# Sequence variants of a minibinder against the PheT FDX-ACB domain

The target is the FDX-ACB domain of the phenylalanine--tRNA ligase beta subunit (PheT) from Bacteroides fragilis.

Target sequence: SKFPAVKRDLALLLDKKVQFAEIEKIAYETEKKLLKEVSLFDVYEGKNLEAGKKSYAVSFLLQDESQTLNDKMIDKIMSKLVKNLEDKLGAKLR

Starting binder, 83 residues: NKELDGKYPRVTIEIRNDGEGFRVTYLNPSPAVTAEFRADLAEVAELKDIKLLKKAFEKYGFINIEVEKPDEHTLIFTAYEKQ

In silico complex, binder last:
């Protein structure tokens, strides 16, 4: 039987010039096996953010075909995703 | 719409714009809500133009685009994706 998928969301503060396709590319390069889907579900721009910034809410679908993912495995993947998005795109967690 | 329900997936997109910022939320996302559509819609949403917003939906193959305005700063678009 198939094991359950897990969704985790990130709220990312980004330069307005950053495209979602760049986030997708980095995400799939960071976790080639367990990351099944990257979705943009919320976009915000406004005075509540530093000038030149926008906020993306991005959902990451994780699944292992051989086991149920536990919190430690999920946290490790999400930390790696955050670090790479920060390093390559200047993203910040909100 | 009874004719379209059951034939085409229905998508809902909420746009909030209070003059100081805008927010686009993609409720009930589907494969037809592509990254390109999301980026194009966000740019048009900043312009506060319902006709341009409807054209953005039409450009990506959505049909029967209806808009509701539940409050002064909120638009809710409901459309069907024709594949």
């Amino acid at each position: 039987s198939k094991f359950p998928a897990v969704k985790r969301d990130l709220a990312l503060l980004l330069d307005k010039k950053v495209q979602f396709a760049e986030i997708e590319k980095i995400a799939y390069e960071t976790e080639k096996k367990l990351l099944k889907e990257v979705s943009l579900f919320d976009v915000y721009e406004g005075k509540n953010l530093e000038a030149g910034k926008k906020s993306y809410a991005v959902s990451f679908l994780l699944q292992d075909e051989s086991q149920t993912l536990n919190d430690k495995m999920i946290d490790k993947i999400m930390s790696k995703l955050v670090k790479n998005l920060e390093d390559k795109l200047g993203a910040k967690l909100r | 719409n009874k004719e379209l329900d059951g034939k085409y997936p229905r998508v809902t997109i909420e746009i909030r714009n209070d003059g100081e910022g805008f927010r686009v939320t993609y409720l009930n996302p589907s494969p037809a809500v592509t990254a390109e559509f999301r980026a194009d819609l966000a740019e048009v949403a900043e312009l506060k133009d319902i006709k341009l917003l409807k054209k953005a939906f039409e450009k990506y193959g959505f049909i029967n685009i209806e808009v509701e305005k539940p409050d002064e700063h909120t638009l809710i678009f409901t459309a069907y994706e024709k594949q």

All structures and binding outcomes described here are computed predictions, with no affinity measurements behind them.

## 1. Glu20Leu, Gly21Lys, Arg23Lys

The swaps fall at binder loop position 20 and in the adjoining strand 2. The starting design, which serves as the baseline, has no reliable placement on the target, so the old residues have no assignable contacts. Predicted binding is weaker. The mutant cannot be placed either, which leaves the loss unexplained.

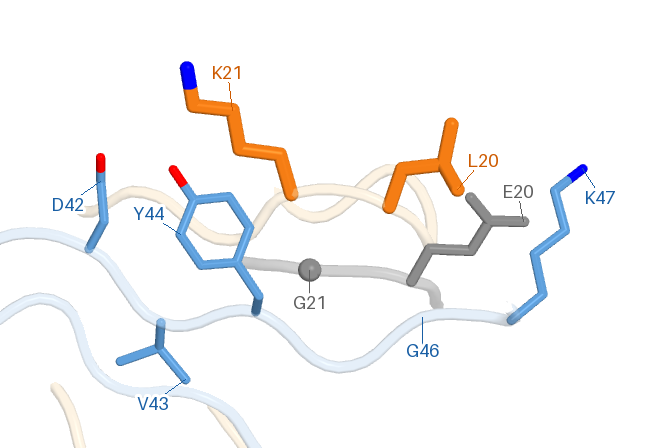
Glu20Leu and Gly21Lys near target Asp42, Tyr44 and Lys47, with the old binder overlaid on the new pose, old side chains gray, new ones orange and target residues blue. In every panel, a dashed line is a polar contact in that particular model; only those that persist from model to model count as bonds in the text.

## 2. Glu20Tyr, Gly21Lys, Lys55Glu

This mutant puts an aromatic ring in the binder loop, adds a positive charge to strand 2 and reverses a charge in helix 2, all at sites without defined contacts. The combination is predicted to be harmful. Its docking remains uncertain, no single swap can be blamed, and the starting design stays the baseline.

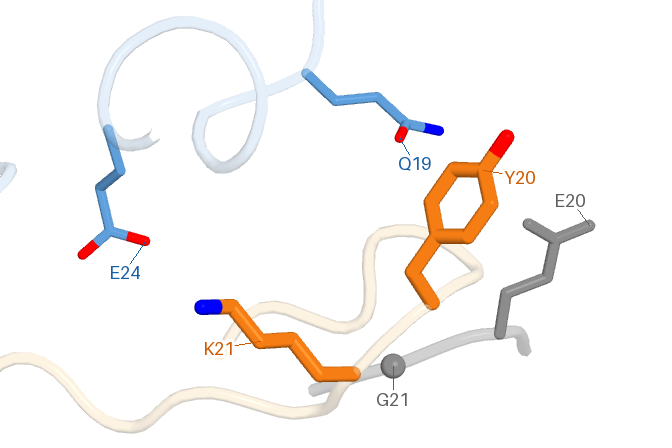
Glu20Tyr and Gly21Lys with target Gln19 and Glu24, the old binder superimposed on the new pose.

## 3. Thr25His

Binder Thr25, a strand 2 residue with no established partner, becomes histidine. The swap is expected to enhance affinity. The binder now takes a defined position, with His25 lying against target Asp42 and hydrogen bonding to it. The longer polar side chain probably reaches the carboxylate more readily and helps fix the strand in place. His25 enters the baseline.

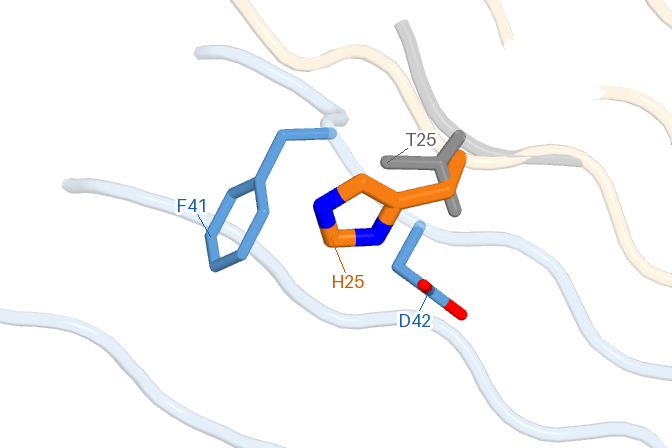
Thr25His beside target Phe41 and Asp42.

## 4. Gly19Asp, His25Thr, Ala39Glu

In the binder, loop residue Gly19 grazes target Lys47, His25 bonds to target Asp42, and Ala39 in helix 1 has no consistent partner. Swapping all three gives a predicted loss. The defined placement disappears, plausibly because the return to threonine undoes the preceding gain, although the two added acids may contribute. The baseline is unchanged.

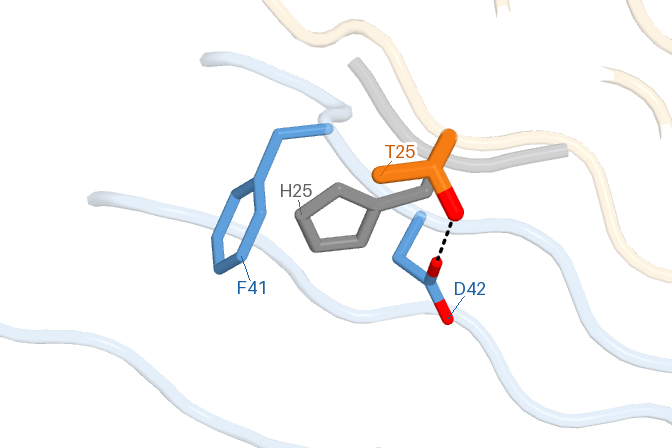
His25Thr beside target Phe41 and Asp42.

## 5. Phe22Leu, Tyr26Ala, Lys51Glu

Binder Phe22 and Tyr26, both in strand 2, form main-chain hydrogen bonds with target Glu45 and Phe41, respectively, and Tyr26 also rests on Phe41. Binder Lys51, in helix 2, makes no lasting contact. Together the swaps are expected to reduce affinity, and they are dropped. The mutant has no dependable binding mode, so the effects of removing two rings and reversing a charge cannot be separated.

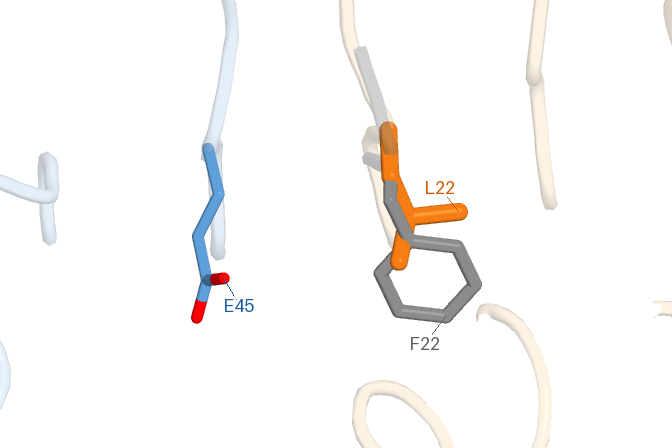
Phe22Leu next to target Glu45.

## 6. Arg23Ile

Binder Arg23, in strand 2, forms a salt bridge with target Asp42 and lies against target Tyr44. Replacing it with isoleucine brings a large predicted loss. The binder no longer settles in a clear position. Arginine likely suits this site because it offers both a charge for the acid and a long, flat-ended side chain for the ring. It stays in the baseline.

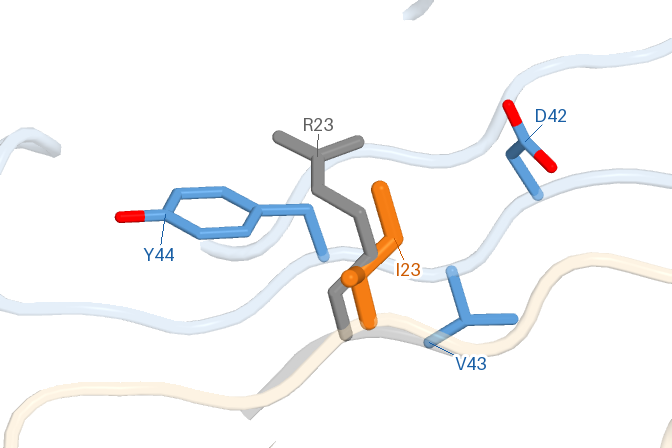
Arg23Ile with target Asp42, Val43 and Tyr44.

## 7. Glu20Tyr

Tyrosine replaces binder Glu20, whose main chain hydrogen bonds to that of target Lys47. The swap is predicted to be harmful and is not kept. Placement becomes uncertain, although tyrosine could in principle make the same backbone bond. The acid may be useful near the lysine, or the ring may fit the loop poorly.

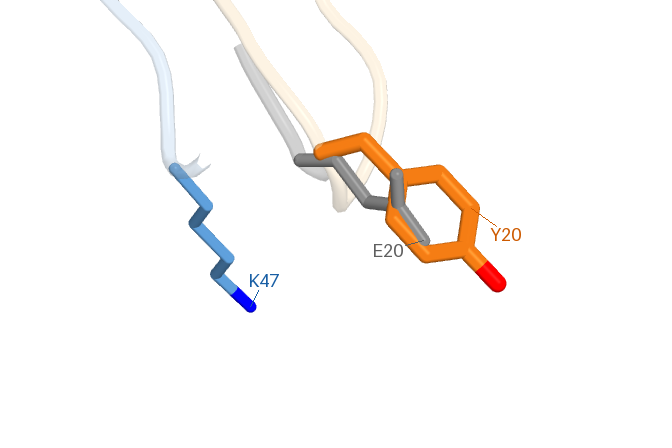
Glu20Tyr next to target Lys47.

## 8. His25Arg

Binder His25, which touches and hydrogen bonds to target Asp42, becomes arginine. This is predicted to be harmless, with no clear gain. Arg25 forms a salt bridge to the same aspartate, while binder Tyr26, Ala35 and Arg38 pick up contacts with target Leu40, Phe20 and Ser39, respectively. One polar partner for the acid appears to substitute for another. The baseline keeps histidine.

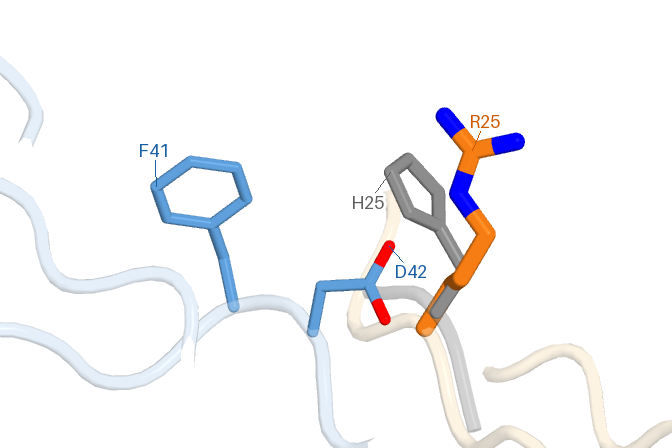
His25Arg beside target Phe41 and Asp42.

## 9. Phe22Leu

Binder Phe22, paired through its backbone with target Glu45, is now swapped alone. Predicted binding is stronger, and Leu22 joins His25 in the baseline. Leucine makes the same backbone bond, so that contact does not explain the gain. The result does suggest that the loss in mutant 5 involves Tyr26Ala, Lys51Glu or the combination of swaps.

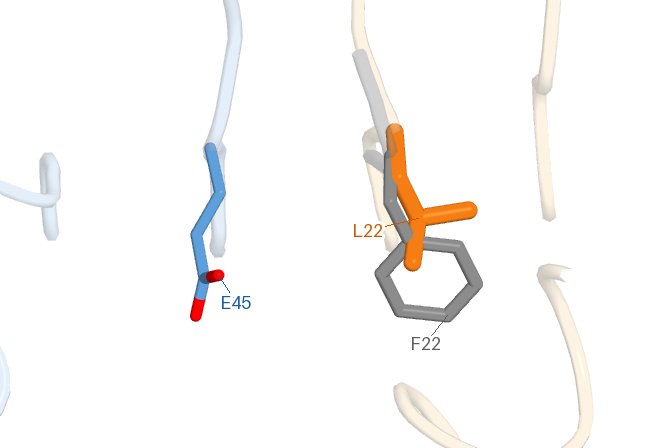
Phe22Leu with target Glu45.

## 10. Glu20Tyr

The tyrosine swap is repeated on the Leu22 baseline, where binder Glu20 still shares a backbone bond with target Lys47. It is expected to reduce affinity sharply. Again no reliable complex emerges. Losses in both backgrounds suggest a local preference for glutamate over tyrosine, and Glu20 is retained.

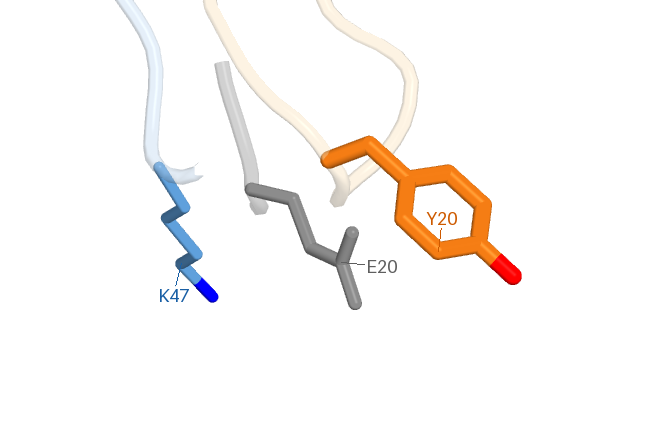
Glu20Tyr with target Lys47.

## 11. Gly19Asp, His25Thr, Arg38Leu

Binder Gly19 brushes target Lys47, while binder His25 contacts target Phe41 and bonds to Asp42. In binder helix 1, Arg38 leans on target Leu40. With all three swapped, predicted binding is about the same, and the baseline stands.

Asp19 gains a backbone hydrogen bond with target Lys47, Thr25 bonds to target Asp42, and Leu38 covers target Leu40 and Phe41. Binder Glu20 adds hydrogen bonds to target Tyr44 and Asn48, and binder Ala35 meets target Leu40. Threonine can thus serve at position 25, perhaps because Leu22 and Leu38, both absent from mutant 4, help hold the binder in place.

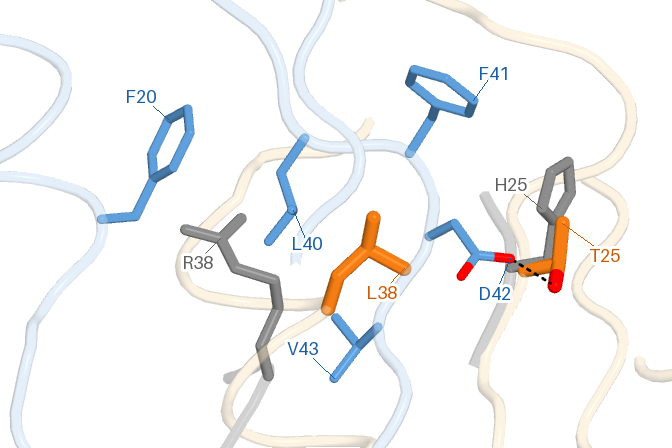
Arg38Leu and His25Thr with target Phe20, Leu40, Phe41 and Asp42.

## 12. Ala39Glu

Binder Ala39, which has no persistent contact from its place in helix 1, becomes glutamate. There is neither a clear predicted gain nor a loss. Glu39 touches target Gln19 and hydrogen bonds to target Tyr56 and the backbone of Phe20, while binder Ala35 reaches target Ala21. The cost of stripping water from the carboxylate may offset the new bonds. The baseline does not change.

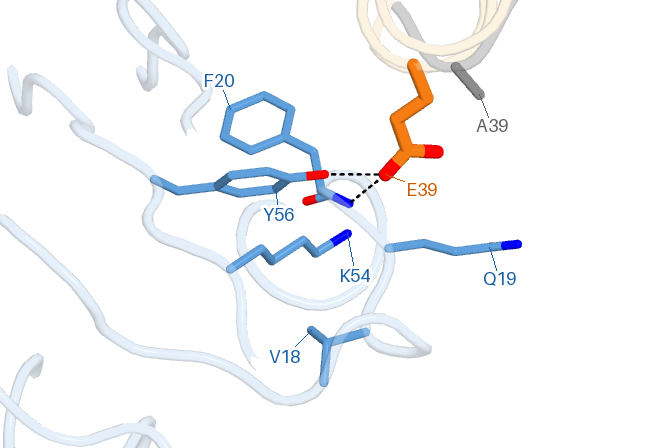
Ala39Glu with target Gln19, Phe20 and Tyr56.

## 13. Arg23Lys, His25Ile, Tyr26Ser

All three swaps lie in binder strand 2. Arg23 engages target Asp42 and Tyr44, His25 engages target Phe41 and Asp42, and Tyr26 pairs with target Phe41. Predicted binding is much weaker, and the mutant is set aside. It lacks a trustworthy placement. Altering both partners of the aspartate at once is a likely cause, though serine may also play a part.

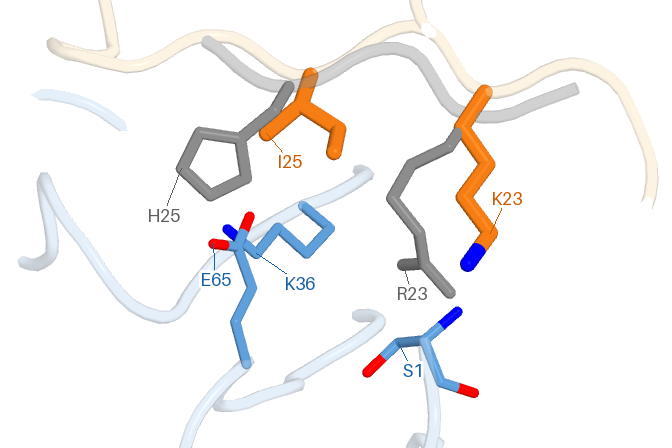
Arg23Lys and His25Ile with target Ser1, Lys36 and Glu65, the old binder overlaid on the new pose.

## 14. Gly19Glu, Gly21Leu, Arg38Ser

Binder Gly19 lightly contacts target Lys47, Gly21 skims target Tyr44, Glu45 and Gly46, and Arg38 rests on target Leu40. These swaps are predicted to be very harmful, and none is kept. The docking is no longer defined. Leucine may crowd a close approach that glycine permits, and serine may be too short to cover Leu40, but neither effect is isolated.

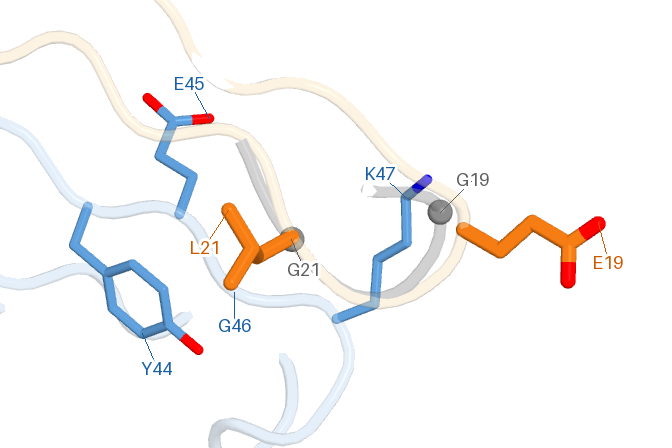
Gly21Leu and Gly19Glu along target Tyr44, Glu45, Gly46 and Lys47.

## 15. His25Val

Valine replaces binder His25, which lies against target Phe41 and hydrogen bonds to Asp42. A large predicted loss follows, and the baseline is retained. The binder loses its defined position. Valine resembles threonine in shape but has no hydroxyl, whereas histidine, arginine and, in a suitable background, threonine all bond to the aspartate. Position 25 therefore seems to need a hydrogen-bond donor.

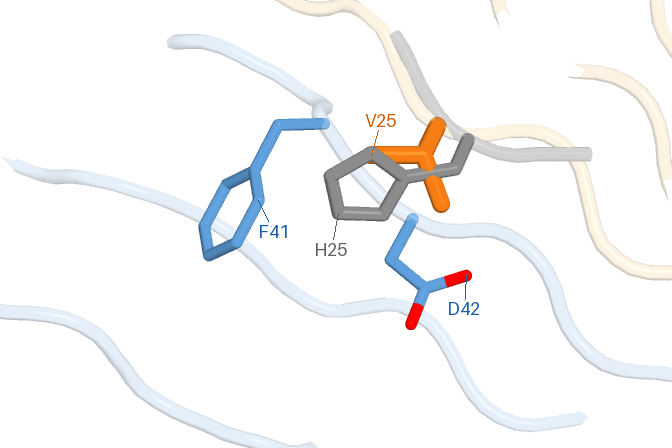
His25Val beside target Phe41 and Asp42.

## 16. His25Thr, Arg38Leu, Ala39Glu

This mutant changes binder His25, which contacts target Phe41 and Asp42, along with Arg38, which contacts target Leu40, and the unengaged Ala39. It is expected to enhance affinity greatly, and all three swaps enter the baseline.

Thr25 keeps a hydrogen bond to target Asp42, and Leu38 sits on target Leu40 and Phe41. Glu39 bonds to the backbone of target Phe20 and to Tyr56, against which it also lies. Binder Ala35 gains contact with target Leu40. Mutants 11 and 12 contain these swaps between them without a predicted gain, so the effect looks cooperative. Leucine may seat the helix on the nonpolar patch in a way that makes the glutamate's bonds worthwhile.

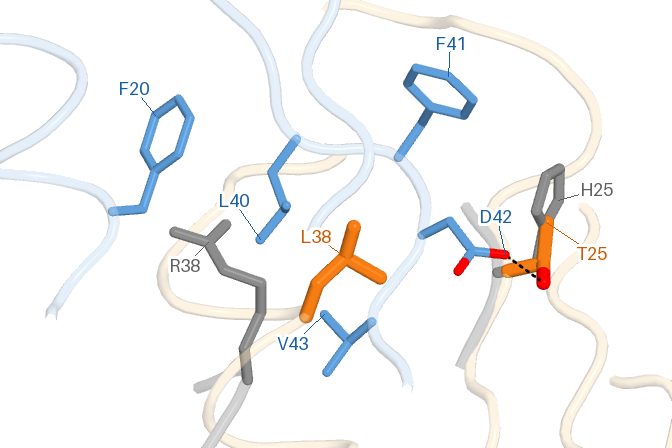
His25Thr and Arg38Leu with target Phe20, Leu40, Phe41 and Asp42.

## 17. Ala35Phe

Binder Ala35, in helix 1, nestles against target Phe20 and Leu40. With phenylalanine in its place, predicted binding is far weaker. The ring touches the same two residues, but the salt bridge from binder Arg23 to target Asp42 is lost. So are the bond from binder Glu39 to target Phe20 and the contact of binder Ala42 with target Val43. The added bulk probably wedges the surfaces apart, and alanine stays.

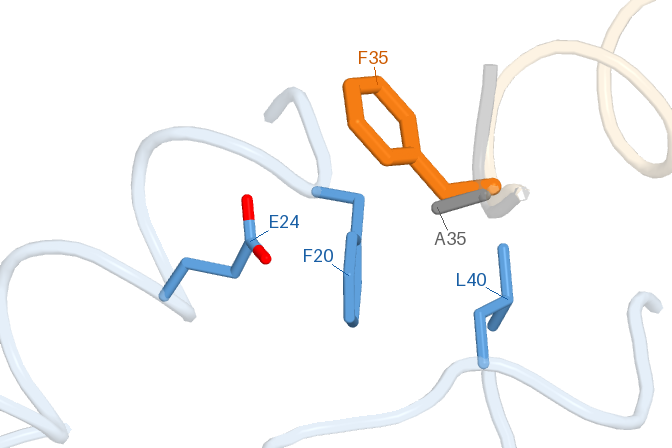
Ala35Phe with target Phe20, Glu24 and Leu40.

## 18. Gly21His, Arg23Leu, Ala42Ile

Binder Gly21 skims target residues 44 to 46, Arg23 engages target Asp42 and Tyr44, and Ala42 in helix 1 touches target Val43. The triple swap is expected to reduce affinity severely and is not carried forward.

Several contacts nevertheless form. His21 hydrogen bonds to target Tyr44, Leu23 rests on that ring, Ile42 spans target Val43 to Glu45, and binder Glu20 gains a salt bridge with target Lys47. Target Asp42, however, loses both its salt bridge and its contacts with binder Thr25. In keeping with mutant 6, extra contact elsewhere seems unable to compensate for leaving this acid unpaired.

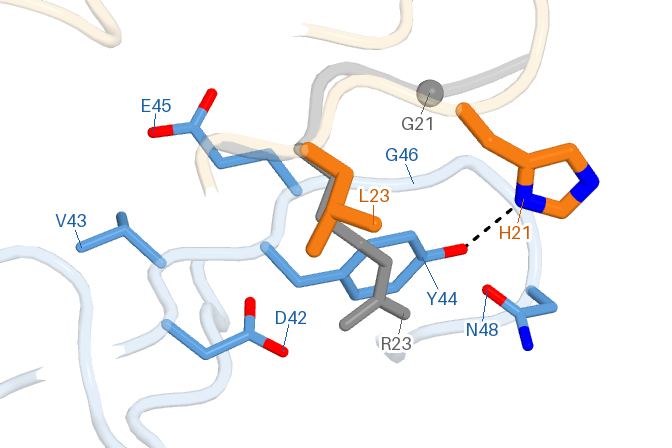
Arg23Leu and Gly21His with target Asp42, Tyr44, Glu45 and Gly46.

## 19. Gly19Asp, Tyr26Ala, Glu46Lys

Binder Gly19 grazes target Lys47, Tyr26 pairs with and rests on target Phe41, and Glu46 in helix 1 sits near the like-charged target Glu45. The combination is predicted to be helpful and becomes the baseline.

Asp19 makes a backbone hydrogen bond with target Lys47, and Ala26 preserves both interactions with target Phe41. Lys46 forms a salt bridge with target Glu45, although binder Glu43 now lies close to that acid. Turning repulsion into attraction is a plausible source of the gain, but no mutant tests any of these swaps alone.

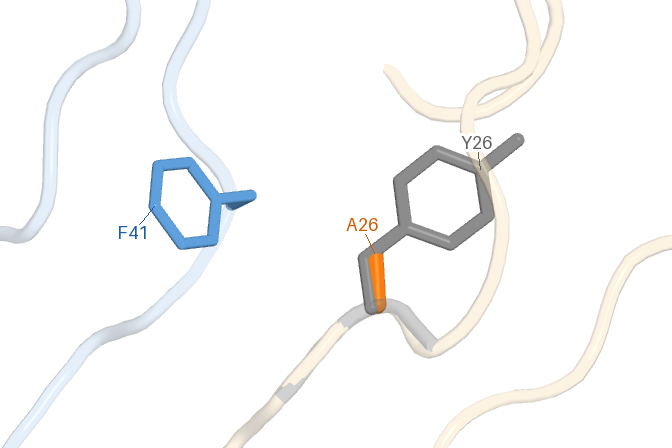
Tyr26Ala next to target Phe41.

## Final design and interface preferences

Mutant 19 ranks highest, with a confidently modelled interface and predicted binding far stronger than that of the start. It carries Gly19Asp, Phe22Leu, Tyr26Ala, Arg38Leu, Ala39Glu and Glu46Lys, with position 25 back at its original threonine.

Final binder sequence: NKELDGKYPRVTIEIRNDDEGLRVTALNPSPAVTAEFLEDLAEVAKLKDIKLLKKAFEKYGFINIEVEKPDEHTLIFTAYEKQ

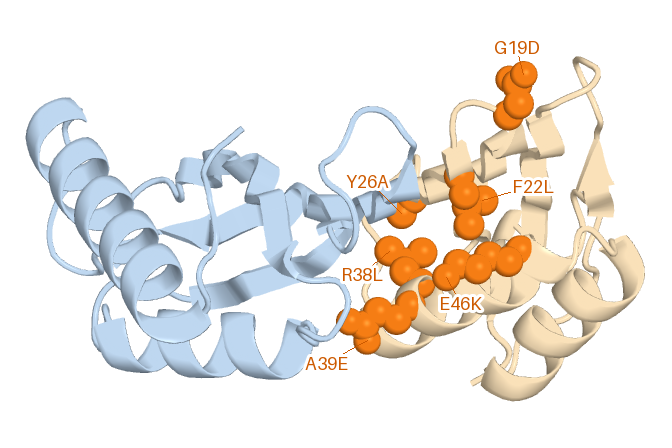
The whole final complex, with the target pale blue, the binder pale orange and side chains that differ from the start as orange spheres.

The predictions favor a binder whose strand 2 pairs with the target's strand, joining the backbones of binder residues 22, 24 and 26 to target Glu45, Val43 and Phe41. Binder Asp19 and Glu20 extend the backbone bonding to target Lys47. Leucine is preferred to phenylalanine at 22, and alanine suffices at 26 in the final background. Target Asp42 appears to be the central polar anchor, best met by arginine at binder position 23 and a hydrogen-bond donor at 25. Threonine fills that role in the designs that also carry Leu22 and Leu38.

On binder helix 1, the models favor a small residue at 35 against target Phe20 and Leu40, and leucine at 38 over target Leu40 and Phe41, combined with glutamate at 39 for target Tyr56 and the Phe20 backbone. The top design also places alanine at 42 against target Val43 and a positive charge at 46 opposite target Glu45.

The predictions argue against nonpolar side chains at binder positions 23 and 25, tyrosine at 20 and a bulky ring at 35. Replacing binder Gly21 also accompanies predicted losses, though always alongside other swaps. Added contacts appear to help only when the strand pairing and the bonds to target Asp42 survive.